# Fitting a minibinder to endoribonuclease YbeY

This site on endoribonuclease YbeY from Coriobacteriales mixes acidic loops with exposed aromatic and aliphatic side chains. A binder must cover the greasy patches while leaving charged and polar groups either a partner or access to water.

Target sequence: MTVSVDIFCEDGVVAPLAQDEIENLALTVLQDRQVTRDCCISLSFVSDKSIAELNERWRMISAPTDVLSFEMEHPDDPDLLDNEHCELGDIVIAPAYVQAQAQTFGTSFNDEVRLMLVHGVLHLMGYDHMEEDEAHVMQGIEDRLLQQIPTDKTLTTVVLTRHREEGMEGSTHA

Starting minibinder, 64 residues: MKEKEIIKRIKKELRRIKKARRRAKKKGKAIVYFSDGSTREESDPNAYAEPILFLLNLYLKQYE

A model of the two together, with the target as the first chain:
Amino acid sequence: MTVSVDIFCEDGVVAPLAQDEIENLALTVLQDRQVTRDCCISLSFVSDKSIAELNERWRMISAPTDVLSFEMEHPDDPDLLDNEHCELGDIVIAPAYVQAQAQTFGTSFNDEVRLMLVHGVLHLMGYDHMEEDEAHVMQGIEDRLLQQIPTDKTLTTVVLTRHREEGMEGSTHA
Amino acid sequence: MKEKEIIKRIKKELRRIKKARRRAKKKGKAIVYFSDGSTREESDPNAYAEPILFLLNLYLKQYE
């Protein structure tokens, strides 16, 4: 199976990782989840202002965030033909916001982006951590994947801290 | 040269919008995932296209 990641960077925003590394990270996630179908991901690196506008439209919160994911298709969808690739959806990352988080957590900027990519791909596949049982499953997958990815260090600690500090959102109703 | 790349991008995004709207009609909902683990369901098929259109507009602004 293959994965292609179509990258867009808003003017004034630089992609923090090379195309090949981004595709390898996505491939690692999809292979770990036993995906056999070819997949496409649309990845956008945008300003804090732009992600805040998008966040406001969907959450009614006028604030930036680190990552947003918008699912489209799933690899196991019965409507996909055998030779049809899967359009997983969009991942939107705000590198400036992530850089500020990395400084706060004492981690590397690139490792935080790697975490955001892993996290975003899992969300596109329909993983949800609103409920405690599902959160534990997703965290376990993330932890295992972080061991496979060449990172600086402390990335596992940042993942756990972020999830615990944000808390569990107990409702799936908007 | 840039015009050719811009047109290619527009065609790609329009094809994705068509797929997203068709899928929303079948599922009857769209799900957005946020970094804090929260989600939002949306029953309007056009909601699937909104993020794609937003990002396409950002792309196009670079070439004004």
């Amino acid at each position: 199976m293959t994965v292609s990641v179509d990258i867009f960077c808003e003017d004034g925003v630089v992609a923090p990782l090379a195309q090949d590394e981004i595709e390898n990270l996505a491939l690692t996630v999809l292979q770990d989840r036993q995906v056999t179908r070819d997949c496409c991901i649309s990845l956008s690196f945008v300003s804090d202002k732009s992600i805040a506008e998008l966040n406001e439209r969907w959450r009614m919160i006028s604030a930036p965030t680190d990552v947003l994911s918008f699912e489209m298709e799933h690899p196991d969808d019965p409507d996909l033909l055998d030779n049809e690739h899967c359009e997983l959806g969009d991942i939107v990352i705000a590198p400036a916001y992530v850089q500020a988080q990395a400084q706060t957590f004492g981690t590397s900027f690139n490792d935080e982006v790697r975490l955001m990519l892993v996290h975003g791909v899992l969300h596109l596949m329909g993983y949800d951590h609103m409920e405690e049982d599902e959160a534990h499953v997703m965290q376990g997958i993330e932890d295992r994947l972080l061991q496979q990815i060449p990172t600086d260090k402390t990335l596992t600690t940042v993942v756990l801290t972020r999830h615990r500090e944000e808390g569990m959102e107990g409702s799936t109703h908007a | 040269m840039k015009e050719k790349e811009i047109i290619k991008r527009i065609k790609k995004e329009l094809r994705r919008i068509k797929k997203a709207r068709r899928r929303a009609k079948k599922k009857g909902k769209a799900i957005v995932y946020f970094s804090d683990g929260s989600t939002r369901e949306e029953s309007d098929p056009n909601a699937y296209a909104e993020p794609i259109l937003f990002l396409l507009n950002l792309y196009l602004k670079q070439y004004e």

All structures and changes in binding here are computed, not measured. Each step makes substitutions in the parent, the best binder so far, and only an improvement replaces it.

## The two helices and the first strand

Problem 1. If we introduce R23K+Y59R, does predicted binding go down?

Solution. No, it holds steady. Binder Lys23 loses arginine's hydrogen bond to the target's Met72 backbone but forms salt bridges with Glu73, Asp77 and Asp79. Binder Arg59 rests against target Phe8, as tyrosine does. Both replacements appear to cover the old roles.

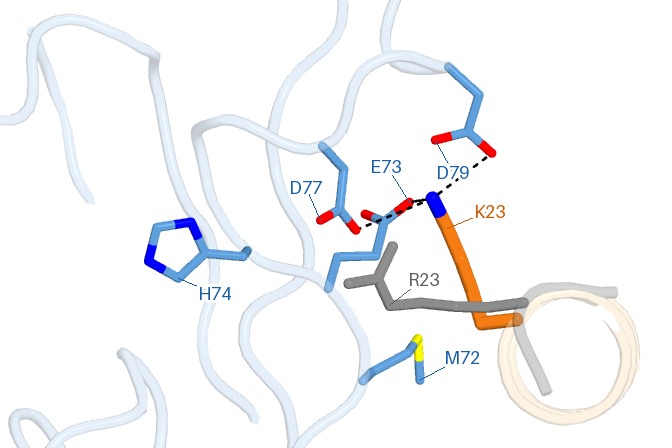
R23K, with the old side chain gray, the new one orange, and target Met72, Glu73, Asp77 and Asp79 blue. Each close-up shows one of several predicted models, with close polar atoms joined by dashes; the text counts only contacts that most of the models share.

Problem 2. With E50D+F54L, does the binder become more or less sticky toward the target?

Solution. Less sticky, by prediction. Binder Asp50 keeps the salt bridge to target Arg57. The binder's Phe54 spans target Ser50, Glu53, Leu54 and Arg57, whereas leucine reaches only Leu54, so lost coverage is the likelier cause.

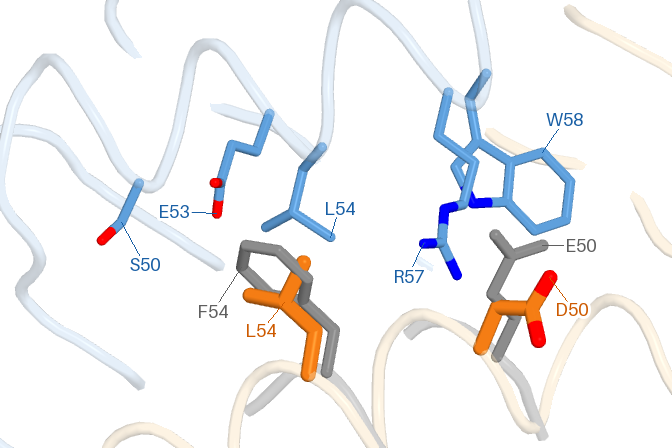
E50D+F54L beside target Ser50, Glu53, Leu54 and Arg57.

Problem 3. Could R9K+F34L give the binder a tighter hold?

Solution. No, the modelled hold stays similar. Binder Lys9 still pairs with target Asp6. Binder Leu34 gives up the ring's packing against target Trp58, Arg59 and Leu68, and binder Tyr33 loses its backbone hydrogen bond to target Ser69. The contacts do not explain why these losses are tolerated.

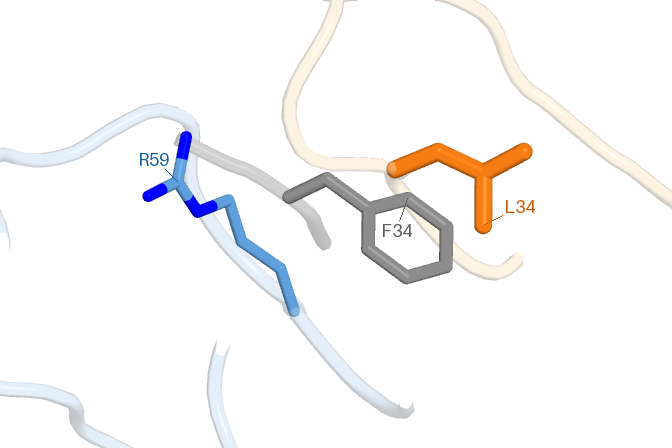
F34L near target Arg59, with the old binder laid onto the new pose.

## The loop between the strands

Problem 4. What consequence does G37A+T39P have for binding?

Solution. Predicted binding becomes stronger, and this variant becomes the parent. Binder Ala37 loses glycine's backbone hydrogen bond to target His129, but Pro39 meets target Asp128, where threonine has no steady partner. Binder Ile31 also gains a backbone hydrogen bond with target Glu71. Both substitutions restrict backbone motion and may steady the loop, though neither is tested alone.

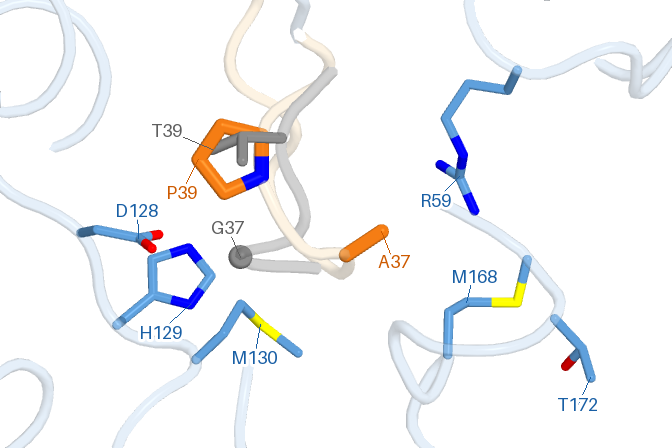
G37A+T39P near target Arg59, Asp128, His129 and Met130.

## The helices against aromatic and acidic patches

Problem 5. Does E50K+L58M show enhanced affinity over the parent?

Solution. No, predicted affinity is greatly diminished. Binder Lys50 touches target Trp58 but forfeits glutamate's salt bridge to Arg57. Binder Met58 keeps leucine's contacts with target Phe8 and Glu10, adding Val46 and Ser50. Reversing a charge near an arginine is the more plausible liability.

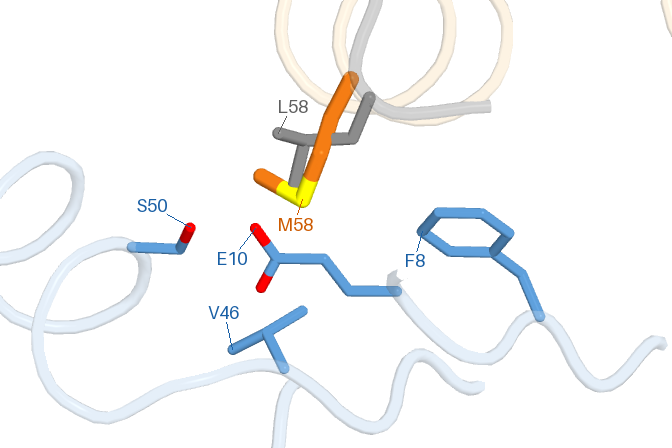
L58M among target Phe8, Glu10, Val46 and Ser50.

Problem 6. Can K19R+P51V out-bind the parent?

Solution. Yes, by a wide predicted margin, and both substitutions carry forward. Binder Arg19 keeps lysine's salt bridges to target Glu73 and Glu84, adding a hydrogen bond to the His85 backbone and packing against Met72 and Glu73. Binder Val51 touches target Leu54, Trp58 and Phe70, where proline reaches only Phe70. Richer polar pairing, better hydrophobic filling or both could be responsible.

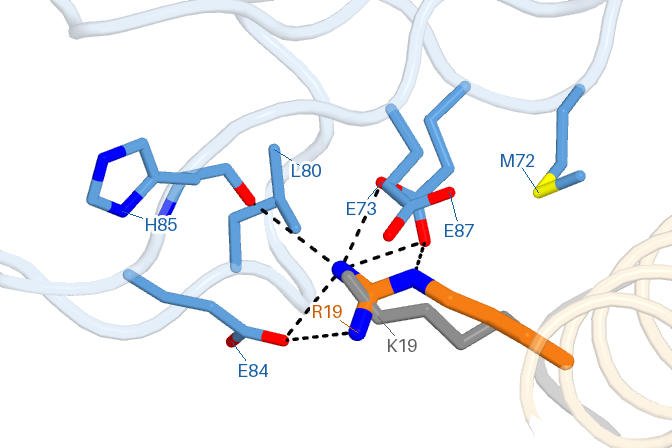
K19R beside target Met72, Glu73, Glu84, His85 and Glu87.

Problem 7. If we introduce R16T+K26G, does predicted binding go down?

Solution. Yes, it drops sharply. Binder Thr16 lacks arginine's hydrogen bond to target Ser42 and salt bridge to Asp90, while binder Gly26 abandons lysine's pairing with target Asp79. Two positive charges leave an acidic surface, and both replacements may also weaken the helix.

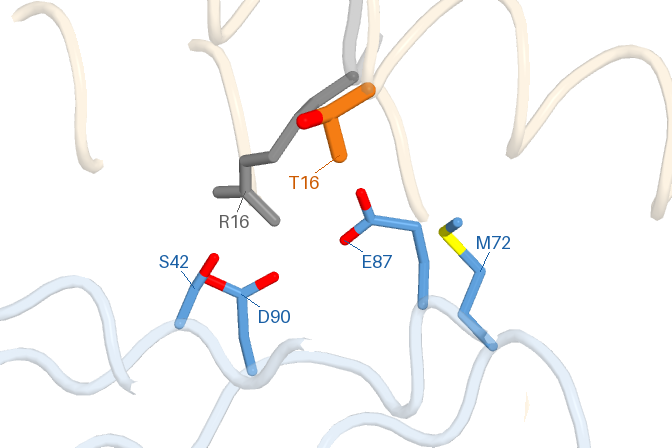
R16T near target Ser42, Met72, Glu87 and Asp90.

Problem 8. Is the K12V+R16N variant more or less sticky toward the target?

Solution. It is expected to be less sticky. Binder Val12 loses lysine's salt bridge to target Asp6, and binder Asn16 only grazes the surface, without arginine's bonds to target Ser42 and Asp90. This again suggests that the helix needs long, positive side chains.

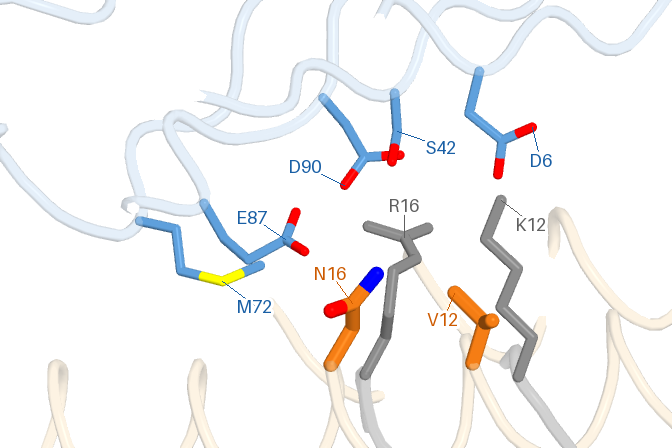
K12V+R16N near target Asp6, Ser42 and Asp90.

Problem 9. Could R40H+V51Y tighten the binder's hold?

Solution. No, the computed hold is looser. Binder His40 settles against target Trp58, which arginine only brushes. Binder Tyr51 loses valine's contact with that tryptophan but reaches target Val92 and hydrogen-bonds to Asp90. Added contacts need not help: the larger ring may shift the binder, whose first helix loses contacts with target Met72 and Glu73.

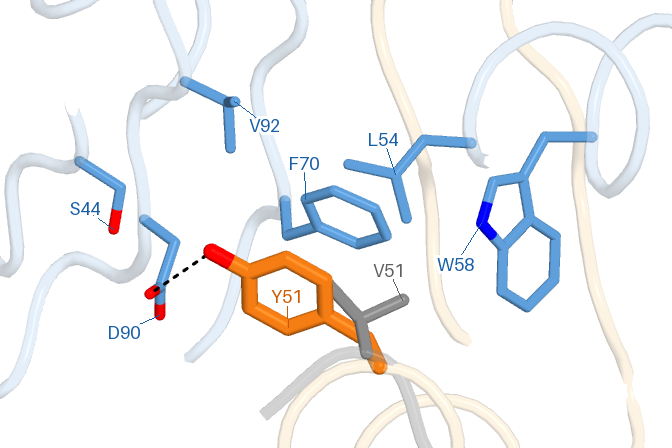
V51Y among target Leu54, Trp58, Phe70, Asp90 and Val92.

## The second helix's end and the histidine pocket

Problem 10. What does Y59R+Q62F do to binding?

Solution. Predicted binding is essentially unchanged. Binder position 59 still lies against target Phe8, and position 62 against target Asp11. Quite different side chains seem able to supply these contacts.

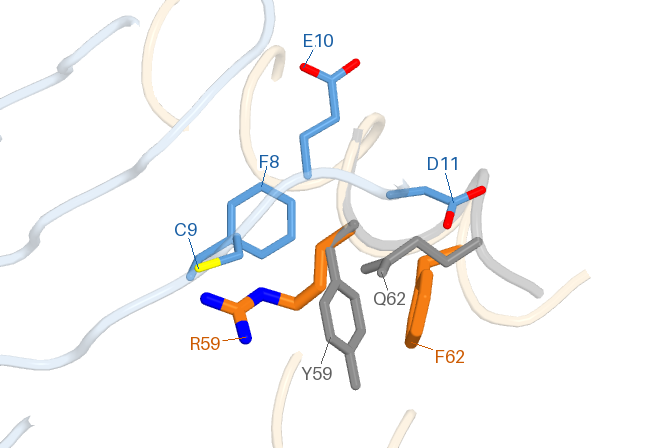
Y59R+Q62F beside target Phe8 and Asp11.

Problem 11. Does S35Q+L55M enhance affinity over the parent?

Solution. No, computed affinity falls steeply. Binder Gln35 trades serine's hydrogen bond to target Asp66 for contacts with Val67, His119 and His129. Binder Met55 touches target Phe8, whereas leucine touches Ser44. Either longer side chain may disturb the fit, and their effects cannot be separated.

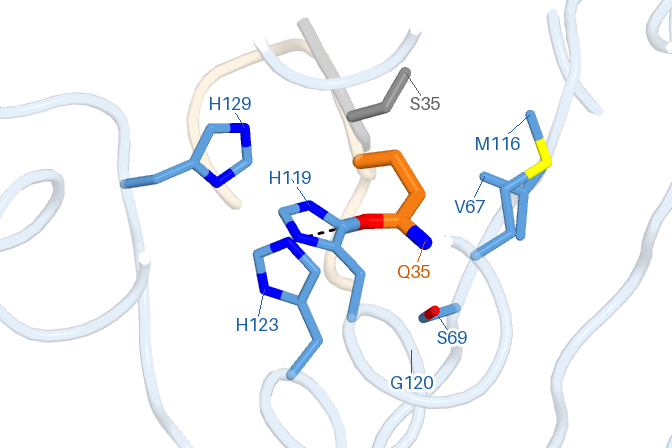
S35Q among target Val67, His119, His123 and His129.

## The salt bridges

Problem 12. Can K27R+R40K out-bind the parent?

Solution. No, the prediction is a tie. Binder Arg27 reproduces lysine's salt bridge to target Glu71 and hydrogen bond to the Met72 backbone. Binder Lys40 replaces a glancing contact with a hydrogen bond to the target's Trp58 backbone, without evident benefit. Both substitutions conserve charge.

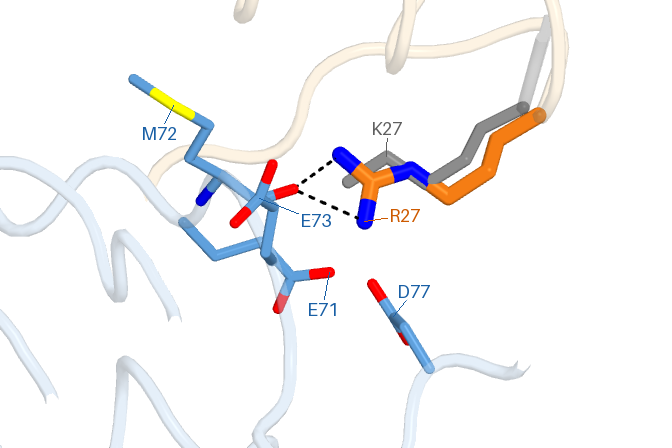
K27R beside target Glu71 and Met72.

Problem 13. If we introduce R19K+E50A, does predicted binding go down?

Solution. No, it stays about level. Binder Lys19 pairs with target Glu73 and Glu87 in place of Glu73 and Glu84, and binder Ala50 loses the bridge to target Arg57. Unless the effects cancel, that bridge is dispensable, and Val51 probably supplies much of the gain in step 6.

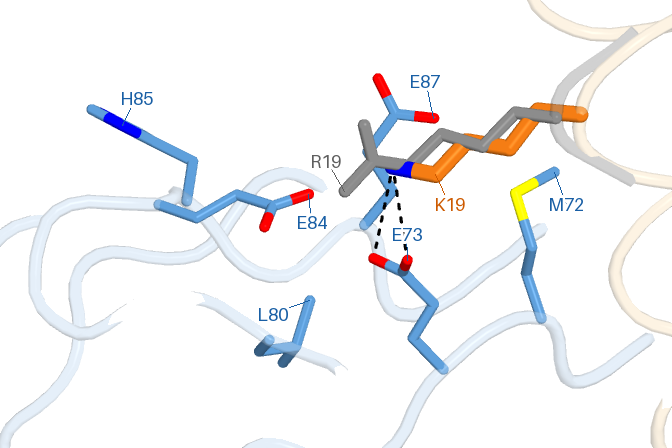
R19K near target Glu73, Glu84 and Glu87.

## The packing faces of the helices

Problem 14. With A20F+Y59A, does the binder become more or less sticky?

Solution. Far less sticky, the prediction says. Binder Phe20 presses on target Met72, which alanine scarcely reaches, and binder Arg19 loses its own contact there. Binder Ala59 still touches target Phe8, but offers less surface than tyrosine or arginine. Crowding at one position or thin packing at the other could explain the drop.

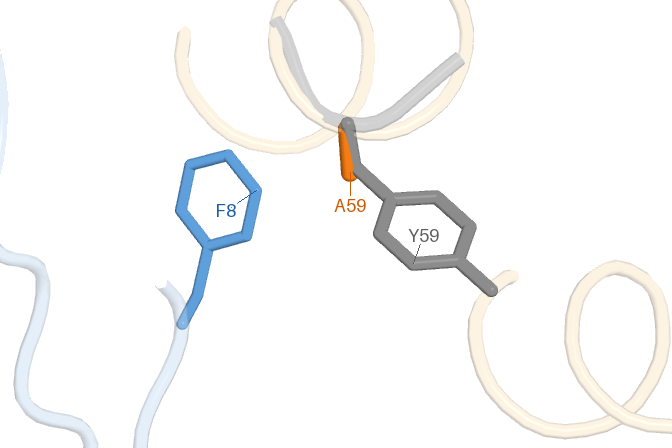
Y59A beside target Phe8.

Problem 15. Could E13P+L58M give a tighter hold?

Solution. No, the modelled hold is similar. Binder Pro13 removes a negative charge near target Asp6 and touches Phe8, but binder Arg9 loses its bridge to that aspartate, perhaps offsetting any benefit. Binder Met58 exchanges target Phe8 for Val46. Its tolerance here points toward E50K as the trouble in step 5.

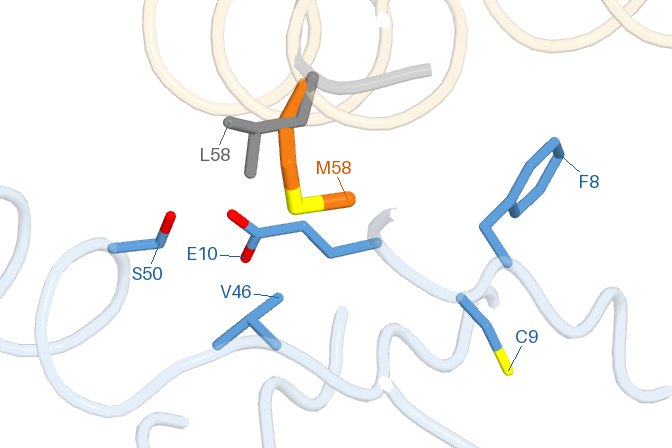
L58M near target Phe8, Glu10 and Val46.

Problem 16. What consequence does E13D+A20P have for binding?

Solution. Predicted binding becomes much weaker. Binder Asp13 no longer sits by target Asp6, and binder Pro20 loses alanine's faint touch on target Met72. Salt bridges to target Asp6 and Asp79 also vanish. Proline may distort the helix at position 20, although position 13 tolerates it.

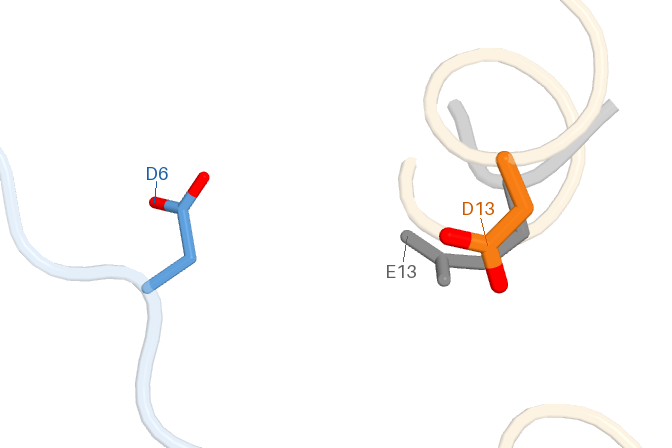
E13D near target Asp6.

Problem 17. Does V51F+F54K show enhanced affinity over the parent?

Solution. No, expected affinity is much diminished. Binder Phe51, like tyrosine earlier, leaves target Trp58 for Asp90 and Val92. Binder Lys54 loses the ring's packing against target Ser50 and Glu53 and brings a positive charge near Arg57. Both changes plausibly hurt.

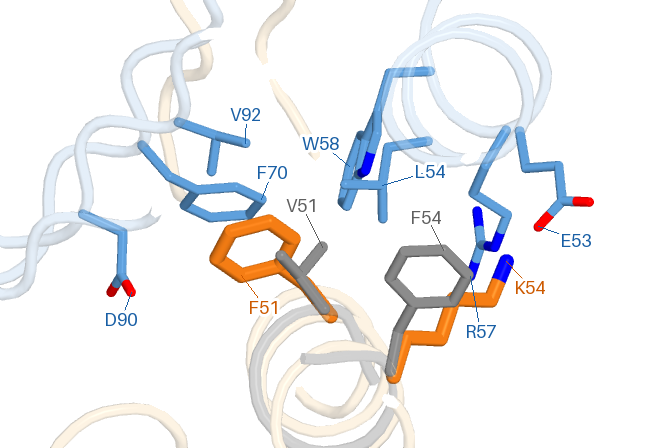
V51F+F54K among target Leu54, Arg57, Trp58, Phe70 and Asp90.

## The whole interface

The best design comes from step 6 and carries K19R+G37A+T39P+P51V. It is predicted to bind far better than the start, with a confidently modelled interface.

Final sequence: MKEKEIIKRIKKELRRIKRARRRAKKKGKAIVYFSDASPREESDPNAYAEVILFLLNLYLKQYE

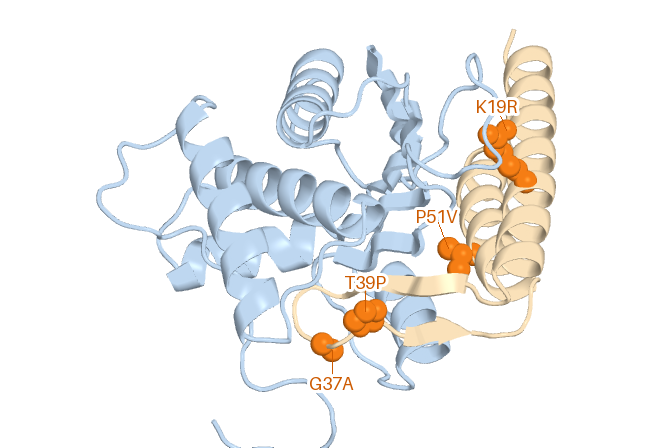
The final complex, with the target pale blue, the binder pale orange and the K19R+G37A+T39P+P51V side chains as orange spheres.

Because substitutions come in pairs, preferences at single positions are inferences. The predictions favor long, positive side chains along the binder's first helix, facing the target's acids: Arg16, probably Lys12 and Lys26, and either lysine or arginine at 9, 19, 23 and 27. They also favor Ala37 with Pro39 in the binder's loop, beside a strand paired with target Ser69 and Glu71.

On the second helix, they favor compact Val51 against target Leu54, Trp58 and Phe70, a broad ring at binder position 54, and tyrosine or arginine at 59. Binder changes to avoid are aromatic rings at 51, positive charge at 50 or 54, shorter side chains at 16, bulk or proline at 20, and lengthening Ser35 and Leu55 together.